# Designing a minibinder against a DSBA-like thioredoxin domain

The target is a bacterial DSBA-like thioredoxin domain-containing protein.

Target sequence: MIMKRSLTVYFDYTCPYCYRGIMNLIEMLPDFPELSVSWISCEAHPYPETPFMHSDLASQAMLITAELGGDLIAFHQKIFHAHFIEHQRIDAPSILADIAAGCGADRDKVMAALEKGQYRQAVLDNNTLVWGTLKFEAVPCYQSKSRLLASREDVMISRNQLKDFLDQAAKG

Starting binder sequence: MDLERLAGGIPDGISPEEIEKAREAARIILESGELDDPEALRLAREVLAAEPGSEEHWYLVHALIDRLMDIIEAAE

A model of the two together, with the target as the first chain:
């Protein structure tokens, strides 16, 4: 059995740097089979910012998709593509349910869970964790044990910086 | 021009300050003469032509960030 080492990714679905960082991560992950990824989605632009920046429902749909046994990697790819390439409203429950269904989740169950706000508090808790407890300046942030690769104002994380971080995280 | 610093300085929000920072980055790209990438130049012009704070402006800023990152990472 391969000994798994944790990698935590903190991100927002409407953040362009998260889009690039996570697409790079997904591409590289097959080279790091010892890493187990925890995905923590949060809102960098919550109310009262404009609704097209709101990612709380997309974050809830991620958690619902995982609960229903859907493919989370496919979900990340489809949500980011919908938002950044197709300009679909990822704050719309029907769009989210269609994407989740394409990832193997039962569409009606996704819609029902979104309408109930089943994971609303979990997303609010993630917001508190990222911005309140950890006090990150920006997302994405990548964490493995005591190692942290964090976005900052005016400093973006390149593909090579991410690869170097993954190399170190895989060694422990 | 330090392209990595320029690209990293483009914020993803829509406050008046963030909008102006993105527009200033577009102006720097066009005025510096140091970046000769036709797609980046086109996107920078489109950012400045778009209504500040609109969804169109925001998507154009994202497309510009995406193109700048492609250029940076291709050189790595």
């Amino acid at each position: 059995m391969i000994m798994k080492r944790s990698l935590t990714v903190y991100f927002d679905y409407t953040c362009p740097y998260c889009y690039r960082g996570i697409m790079n991560l997904i591409e590289m992950l097959p080279d790091f089979p010892e890493l187990s990824v925890s995905w923590i989605s949060c809102e960098a632009h919550p109310y009262p910012e404009t609704p097209f920046m709101h990612s709380d429902l997309a974050s809830q749909a991620m958690l619902i998709t995982a609960e229903l046994g859907g493919d989370l990697i496919a979900f990340h790819q489809k949500i980011f593509h919908a938002h950044f390439i197709e300009h679909q409203r990822i704050d719309a429950p029907s769009i989210l349910a269609d994407i989740a269904a394409g990832c193997g989740a039962d569409r009606d169950k996704v819609m029902a869970a979104l309408e109930k706000g089943q994971y609303r508090q979990a997303v609010l808790d993630n917001n508190t964790l990222v911005w309140g407890t950890l006090k990150f300046e920006a997302v994405p942030c990548y964490q493995s044990k005591s190692r942290l690769l964090a976005s900052r104002e005016d400093v973006m994380i390149s593909r090579n910086q991410l690869k170097d971080f993954l190399d170190q995280a895989a060694k422990g | 021009m330090d392209l990595e610093r320029l690209a990293g300085g483009i914020p993803d929000g829509i406050s008046p300050e963030e909008i102006e920072k993105a527009r200033e980055a577009a102006r720097i790209i066009l005025e510096s003469g140091e970046l000769d990438d036709p797609e980046a130049l086109r996107l920078a012009r489109e950012v400045l032509a778009a209504e500040p704070g609109s969804e169109e402006h925001w998507y154009l800023v994202h497309a510009l960030i995406d193109r700048l990152m492609d250029i940076i990472e291709a050189a790595e």

All structures and binding outcomes here come from computation, not from experiment.

## Helix 4 and the target's Phe52 and Arg89

The first variant pairs E55D with D66R, both in the binder's helix 4, and is predicted to bind worse than its parent, the starting design. The shorter Asp55 loses a salt bridge to the target's Arg89 and only grazes its Phe52. Arg66 gives up a salt bridge with the target's Arg20 and lies against its Tyr19 instead. Either loss could be responsible.

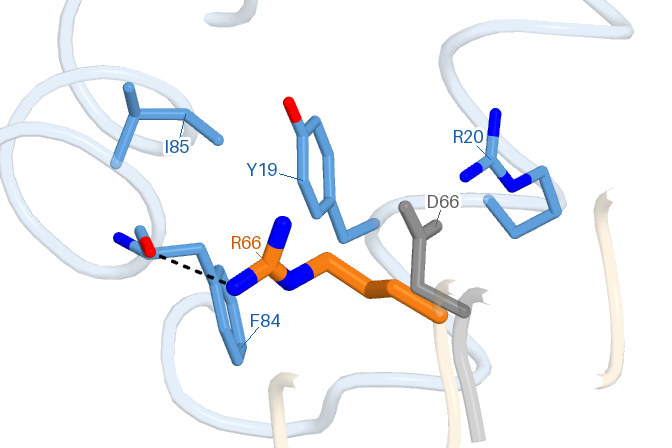
D66R near the target's Tyr19 and Arg20, with the old side chain gray, the new one orange and target residues blue. Each close-up shows one of several predicted models, with close polar atoms joined by dashes; some don't hold up in repeat predictions, and the text doesn't count them.

I14V, in a binder loop, together with E55R leaves predicted binding about the same. Val14 keeps contact with the target's Thr50 and adds Glu49. Arg55 brings a positive charge near the target's Arg89, but stays against Phe52 and hydrogen bonds to the His87 backbone. Gains may offset the repulsion, and the parent stays.

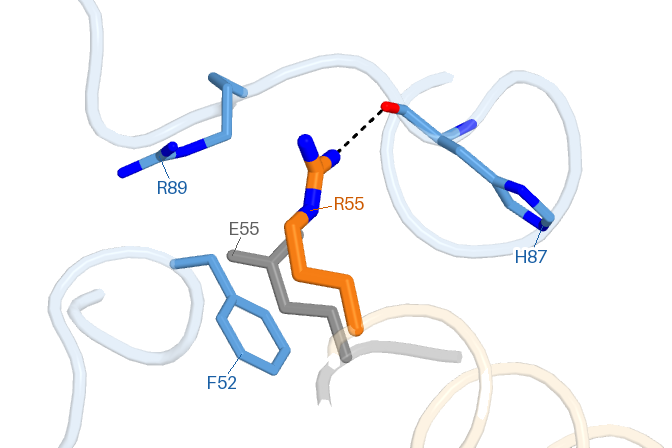
E55R with the target's Phe52, His87 and Arg89.

E55Q alone is disfavored by the calculation. Gln55 still meets the target's Phe52, but the neutral amide cannot form the salt bridge to Arg89. Unlike Arg55, it finds no replacement partner, which may explain the decline.

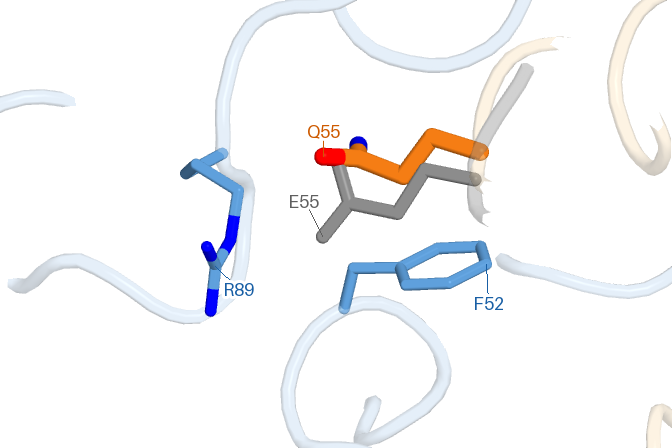
E55Q with the target's Phe52 and Arg89.

## Around the target's Pro16 and Tyr17

With the loop mutation D12W, the design is predicted to bind better. The binder's Asp12 touches the target's Pro16 and hydrogen bonds to His45, whereas Trp12 spreads across Thr14, Cys15, Pro16, Tyr17, Ala44 and His45. Burying this patch under a broad aromatic ring probably outweighs the lost hydrogen bond. This variant becomes the parent.

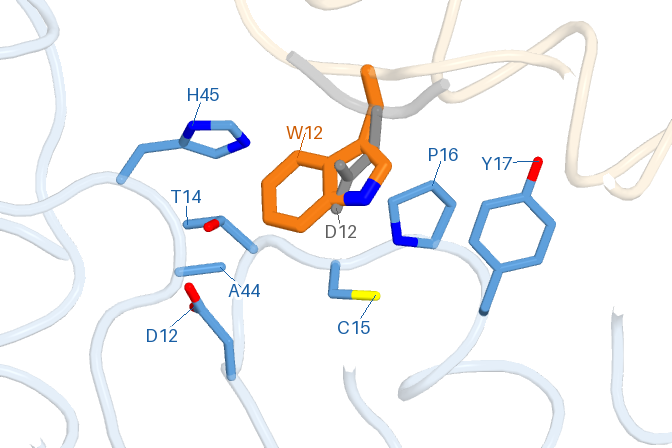
D12W among the target's Thr14, Cys15, Pro16, Tyr17, Ala44 and His45.

The calculation favors the combination of K21R in helix 2 and H62D in helix 4. The binder's residue 21 switches its salt bridge from the target's Glu153 to Asp154. Asp62 keeps contact with the target's Phe84 but loses Pro16 and a hydrogen bond to His83, while the binder's Trp58 also sheds contacts. These changes do not readily explain the gain, and neither mutation can take the credit alone. Both are carried forward.

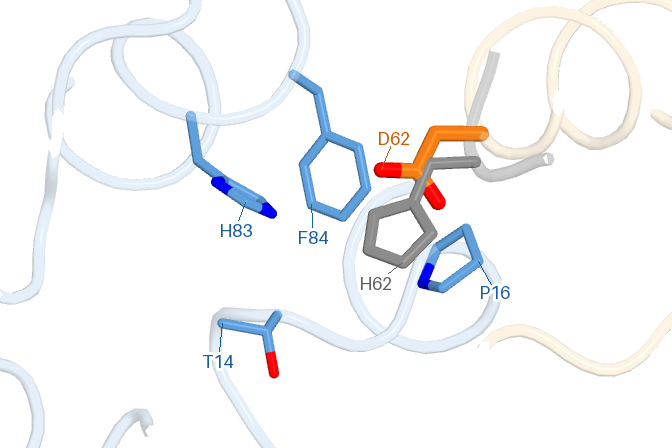
H62D with the target's Thr14, Pro16, His83 and Phe84.

E4Q and A7E, in helix 1, make little difference to predicted binding. Gln4 loses a faint contact with the target's Met156, and Glu7 lacks the backbone hydrogen bond that Ala7 makes to its Tyr17. A new backbone pairing between the binder's Gly8 and the target's Val155 may compensate. Neither mutation is kept.

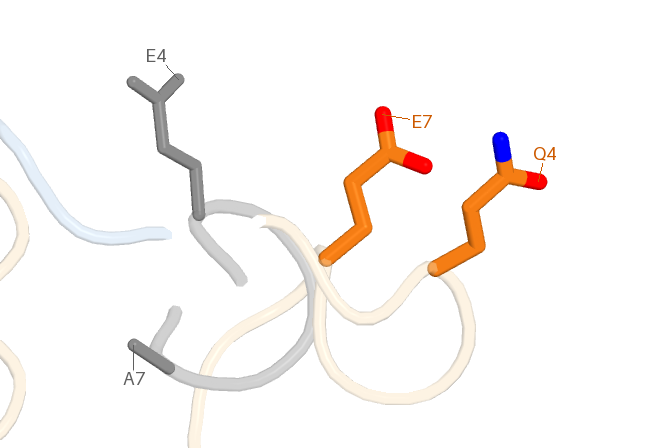
A7E and E4Q, with the old binder laid onto the new pose and no target residue near enough to draw.

## Helix 4 from the target's Pro16 to Asn160

The D66Q variant is predicted to bind worse. Gln66 trades the salt bridge with the target's Arg20 for a hydrogen bond to the Pro16 backbone and contact with Tyr19. That exchange appears to be a poor one for this long, flexible amide.

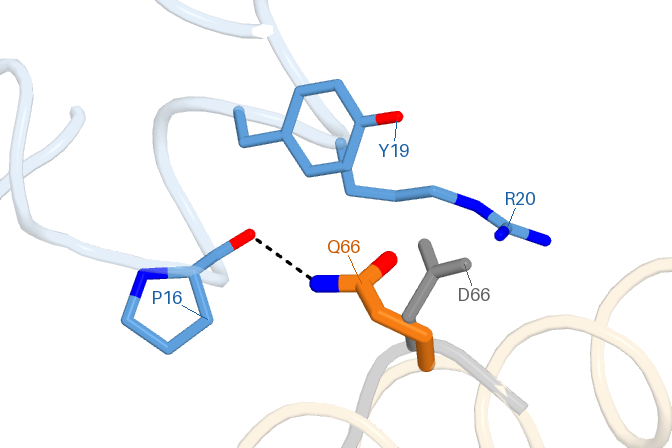
D66Q with the target's Pro16, Tyr19 and Arg20.

Pairing D66Q with E76W, at the binder's C-terminus, is also disfavored by the calculation. Gln66 now hydrogen bonds to the target's Arg20 as well. Trp76, however, merely rests against the target's Ser158, where Glu76 hydrogen bonds to Ser158 and Asn160, and the binder's Glu73 loses its hold on the target's Arg159. Since D66Q is unfavorable alone, the cost of tryptophan is uncertain.

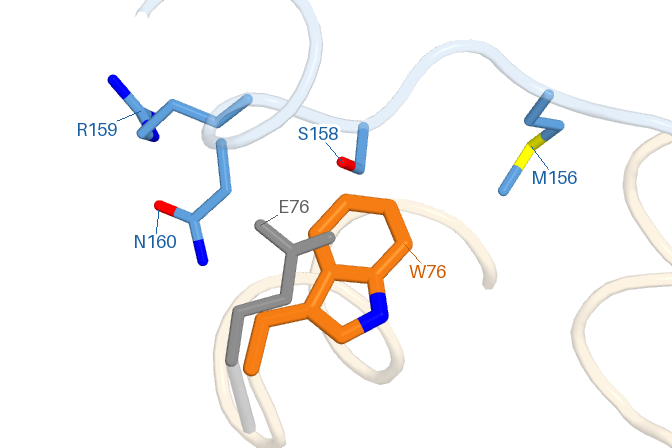
E76W with the target's Met156, Ser158, Arg159 and Asn160.

E73S yields a design predicted to bind worse. The parent's Glu73 forms a salt bridge with the target's Arg20, hydrogen bonds to Asn24 and the Arg159 backbone, and lies along Arg159. Serine seems too short to reach these partners and only brushes Arg159.

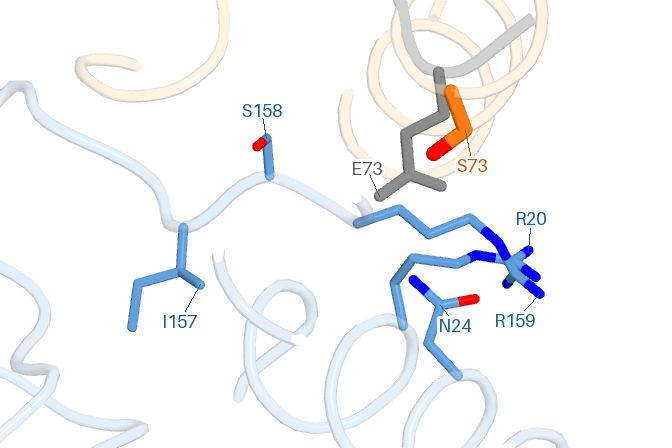
E73S with the target's Arg20, Asn24 and Arg159.

For I65A, the prediction is much worse binding. The binder's Ile65 sits against the target's Pro16 and Tyr17, and alanine maintains neither contact. The binder's Ala7 also loses its hydrogen bond to Tyr17, and other contacts shift. Isoleucine probably both fills a hydrophobic space and helps seat the surrounding interface.

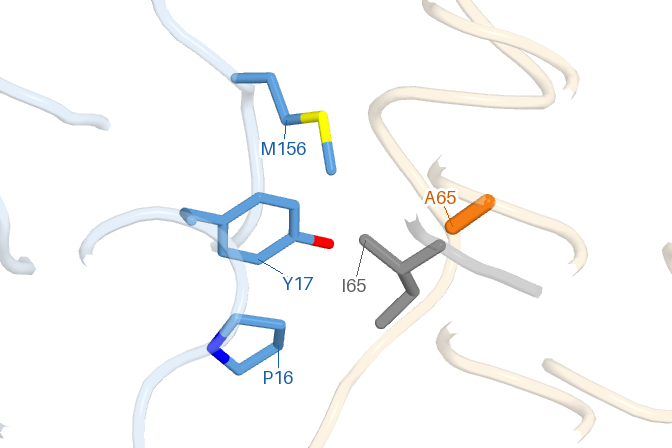
I65A with the target's Pro16, Tyr17 and Met156.

## The loop facing the target's Glu49, and other contact points

The loop mutation I14S is favored by the calculation. Ile14 makes nonpolar contact with the target's Thr50, Pro51 and Phe52. Ser14 instead hydrogen bonds to Glu49, through both backbone and side chain, and to the Thr50 backbone, while touching Thr50 and Met53. A small hydroxyl side chain seems to suit these polar groups. Elsewhere, the binder's Tyr59 gains a hydrogen bond to the target's His87 backbone, and its Arg21 lets go of the target's Asp154. Ser14 joins the parent.

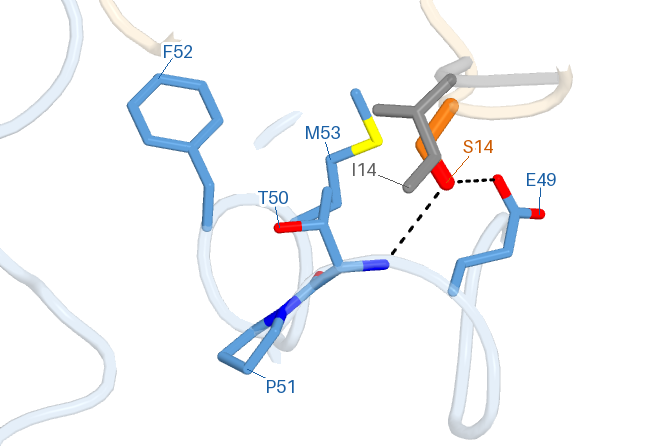
I14S with the target's Glu49, Thr50, Pro51, Phe52 and Met53.

S14T combined with I65Y is predicted to bind far worse. Thr14 retains a hydrogen bond to the target's Glu49 but loses the other polar links of serine. Tyr65 still meets the target's Pro16 and Tyr17, yet the binder's Ala7 and Met69 lose Tyr17, and its Ile72 loses the target's Met156. The larger ring may displace its neighbors, though the two mutations cannot be separated here.

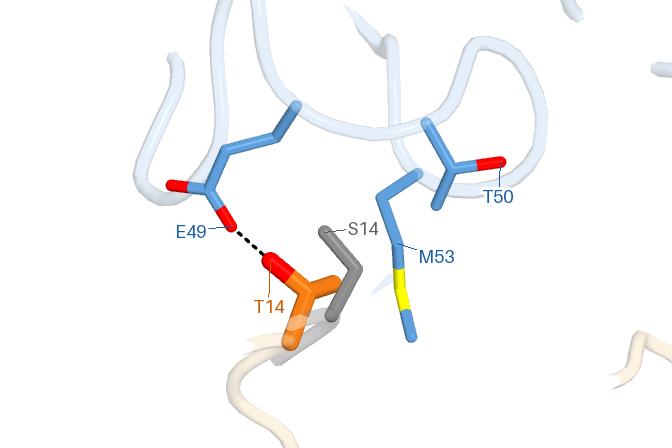
S14T with the target's Glu49, Thr50 and Met53.

The calculation strongly disfavors E18P with E76P. Pro18, in helix 2, loses a light contact with the target's His45, and Pro76 loses the hydrogen bonds to its Ser158 and Asn160. Proline has no polar side chain to replace these bonds, and its missing backbone NH can disturb a helix, so both mutations may contribute.

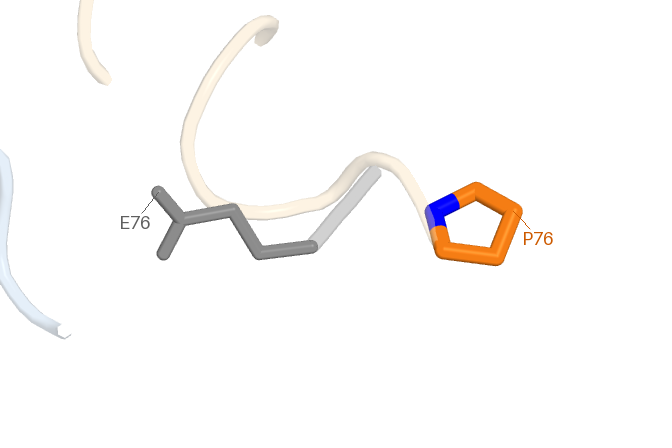
E76P, with the old binder laid onto the new pose and no target residue near enough to draw.

## The polar contacts of helices 2 and 4

With D66H, predicted binding is essentially unchanged. His66 lacks the salt bridge to the target's Arg20, but nestles among Pro16, Tyr19, Arg20 and Phe84, with hydrogen bonds to the Pro16 backbone and, through its own backbone, to Arg20. The ring's wider contact may repay the lost charge in a way glutamine does not. The parent keeps Asp66.

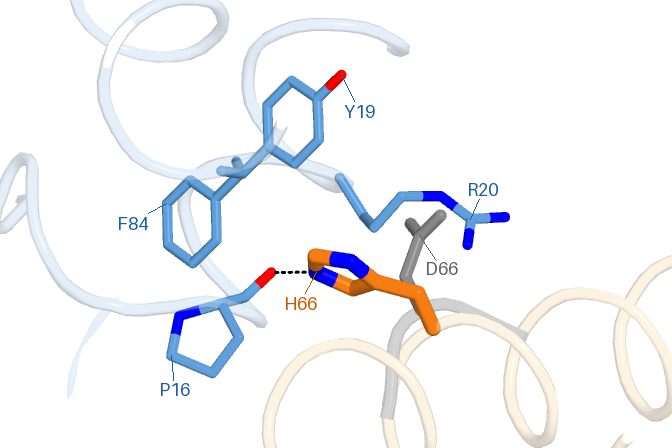
D66H with the target's Pro16, Tyr19, Arg20 and Phe84.

E73L is predicted to bind worse. Leucine still lies along the target's Arg159 but can make none of the polar bonds of glutamate. The binder's Glu76 takes over bonding to the Arg159 backbone and gives up its bonds to the Ser158 and Asn160 side chains. Nonpolar contact alone appears insufficient at position 73.

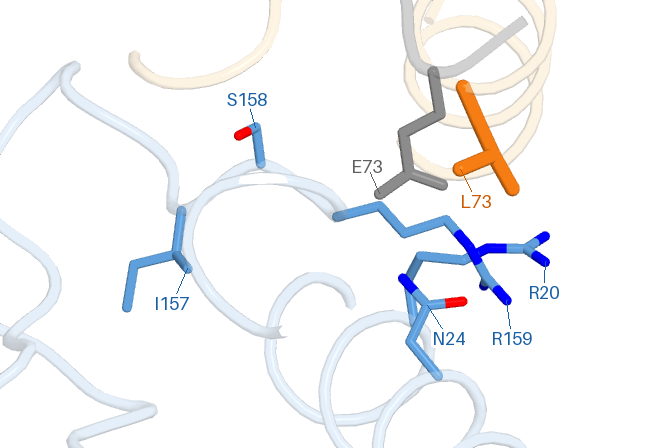
E73L with the target's Arg20, Asn24 and Arg159.

The calculation disfavors E18L. The binder's Glu18 only skims the target's His45, and Leu18 has no lasting partner. The binder's Ser14 and Asp62 lose contact with the target's Met53 and Pro16, respectively, as they do in the variant containing Pro18. The effect may be indirect, since the contacts at position 18 explain little.

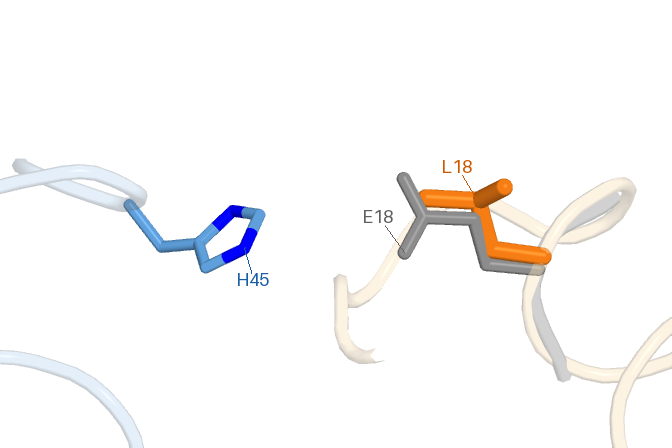
E18L beside the target's His45.

The E73N variant is predicted to bind about as well as the parent. Asn73 loses the links to the target's Arg20 and Asn24, but keeps both the contact with Arg159 and the hydrogen bond to its backbone. Serine and leucine lack that bond, which suggests it matters more here than charge. Glu73 stays.

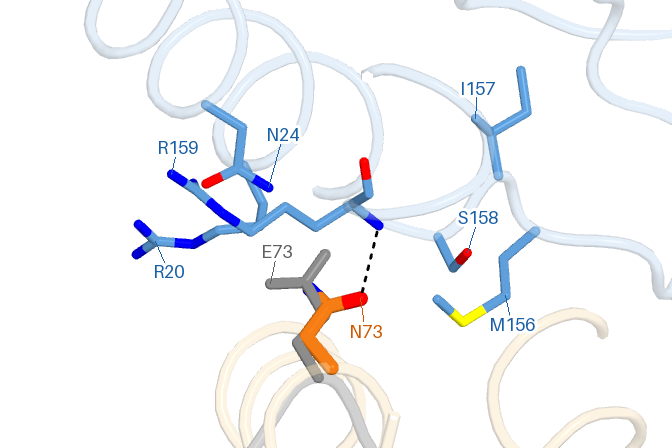
E73N with the target's Arg20, Asn24 and Arg159.

D66N is neither favored nor disfavored by the calculation. Asn66 replaces the salt bridge to the target's Arg20 with a hydrogen bond. It is nearly the same shape as aspartate, so it may preserve a fit that the longer glutamine alters. The parent is retained.

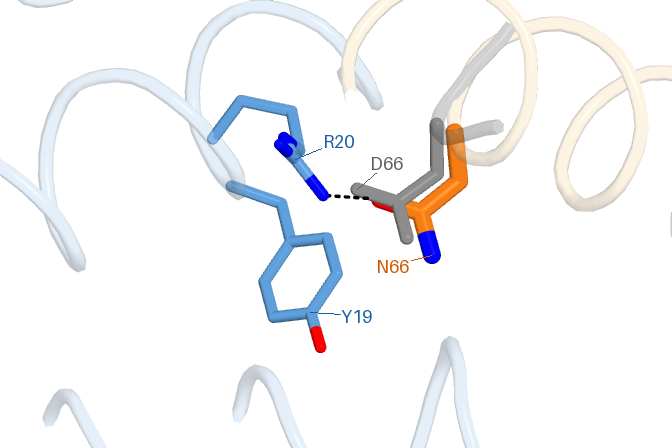
D66N with the target's Tyr19 and Arg20.

## The interface as a whole

The best design carries D12W, I14S, K21R and H62D. It is predicted to bind far better than the starting design, with a confidently modelled interface.

Final binder sequence: MDLERLAGGIPWGSSPEEIERAREAARIILESGELDDPEALRLAREVLAAEPGSEEHWYLVDALIDRLMDIIEAAE

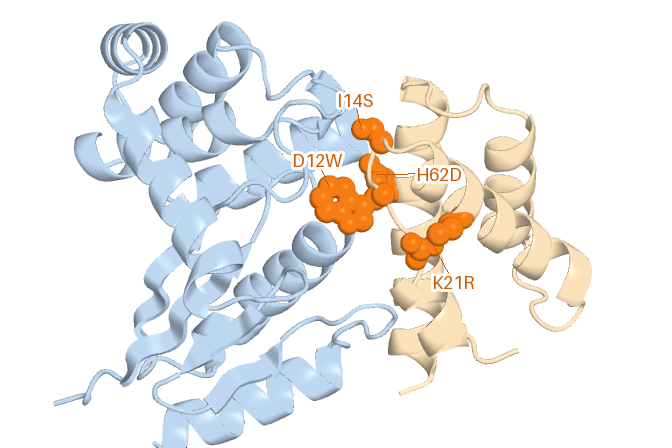
The final complex, with the target pale blue, the binder pale orange and side chains that differ from the start as orange spheres.

The predictions favor a binder that covers the target's Pro16 and Tyr17 with well-fitted hydrophobic side chains: a broad aromatic at binder position 12 and isoleucine at 65. At position 14 they favor a small serine that hydrogen bonds to the target's Glu49 and Thr50. The binder's Trp58, Tyr59, Met69 and Ile72 add contact with the target's Phe52, Met53, His87 and Met156, although they are not tested by mutation. Arg21 and Asp62 are supported only as a pair.

Around this core, the predictions favor specific polar contacts. Glutamate suits binder position 55, opposite the target's Arg89. Position 66, facing the target's Arg20, accepts aspartate, asparagine or histidine. Position 73 takes glutamate or asparagine, both of which reach the target's Arg159 backbone.

The calculation argues against alanine at binder position 65, glutamine at 55 or 66, serine or leucine at 73, and leucine at 18. Tyrosine at 65, threonine at 14, aspartate at 55, arginine at 66, proline at 18, and tryptophan or proline at 76 also call for caution, though each appears only within a disfavored pair.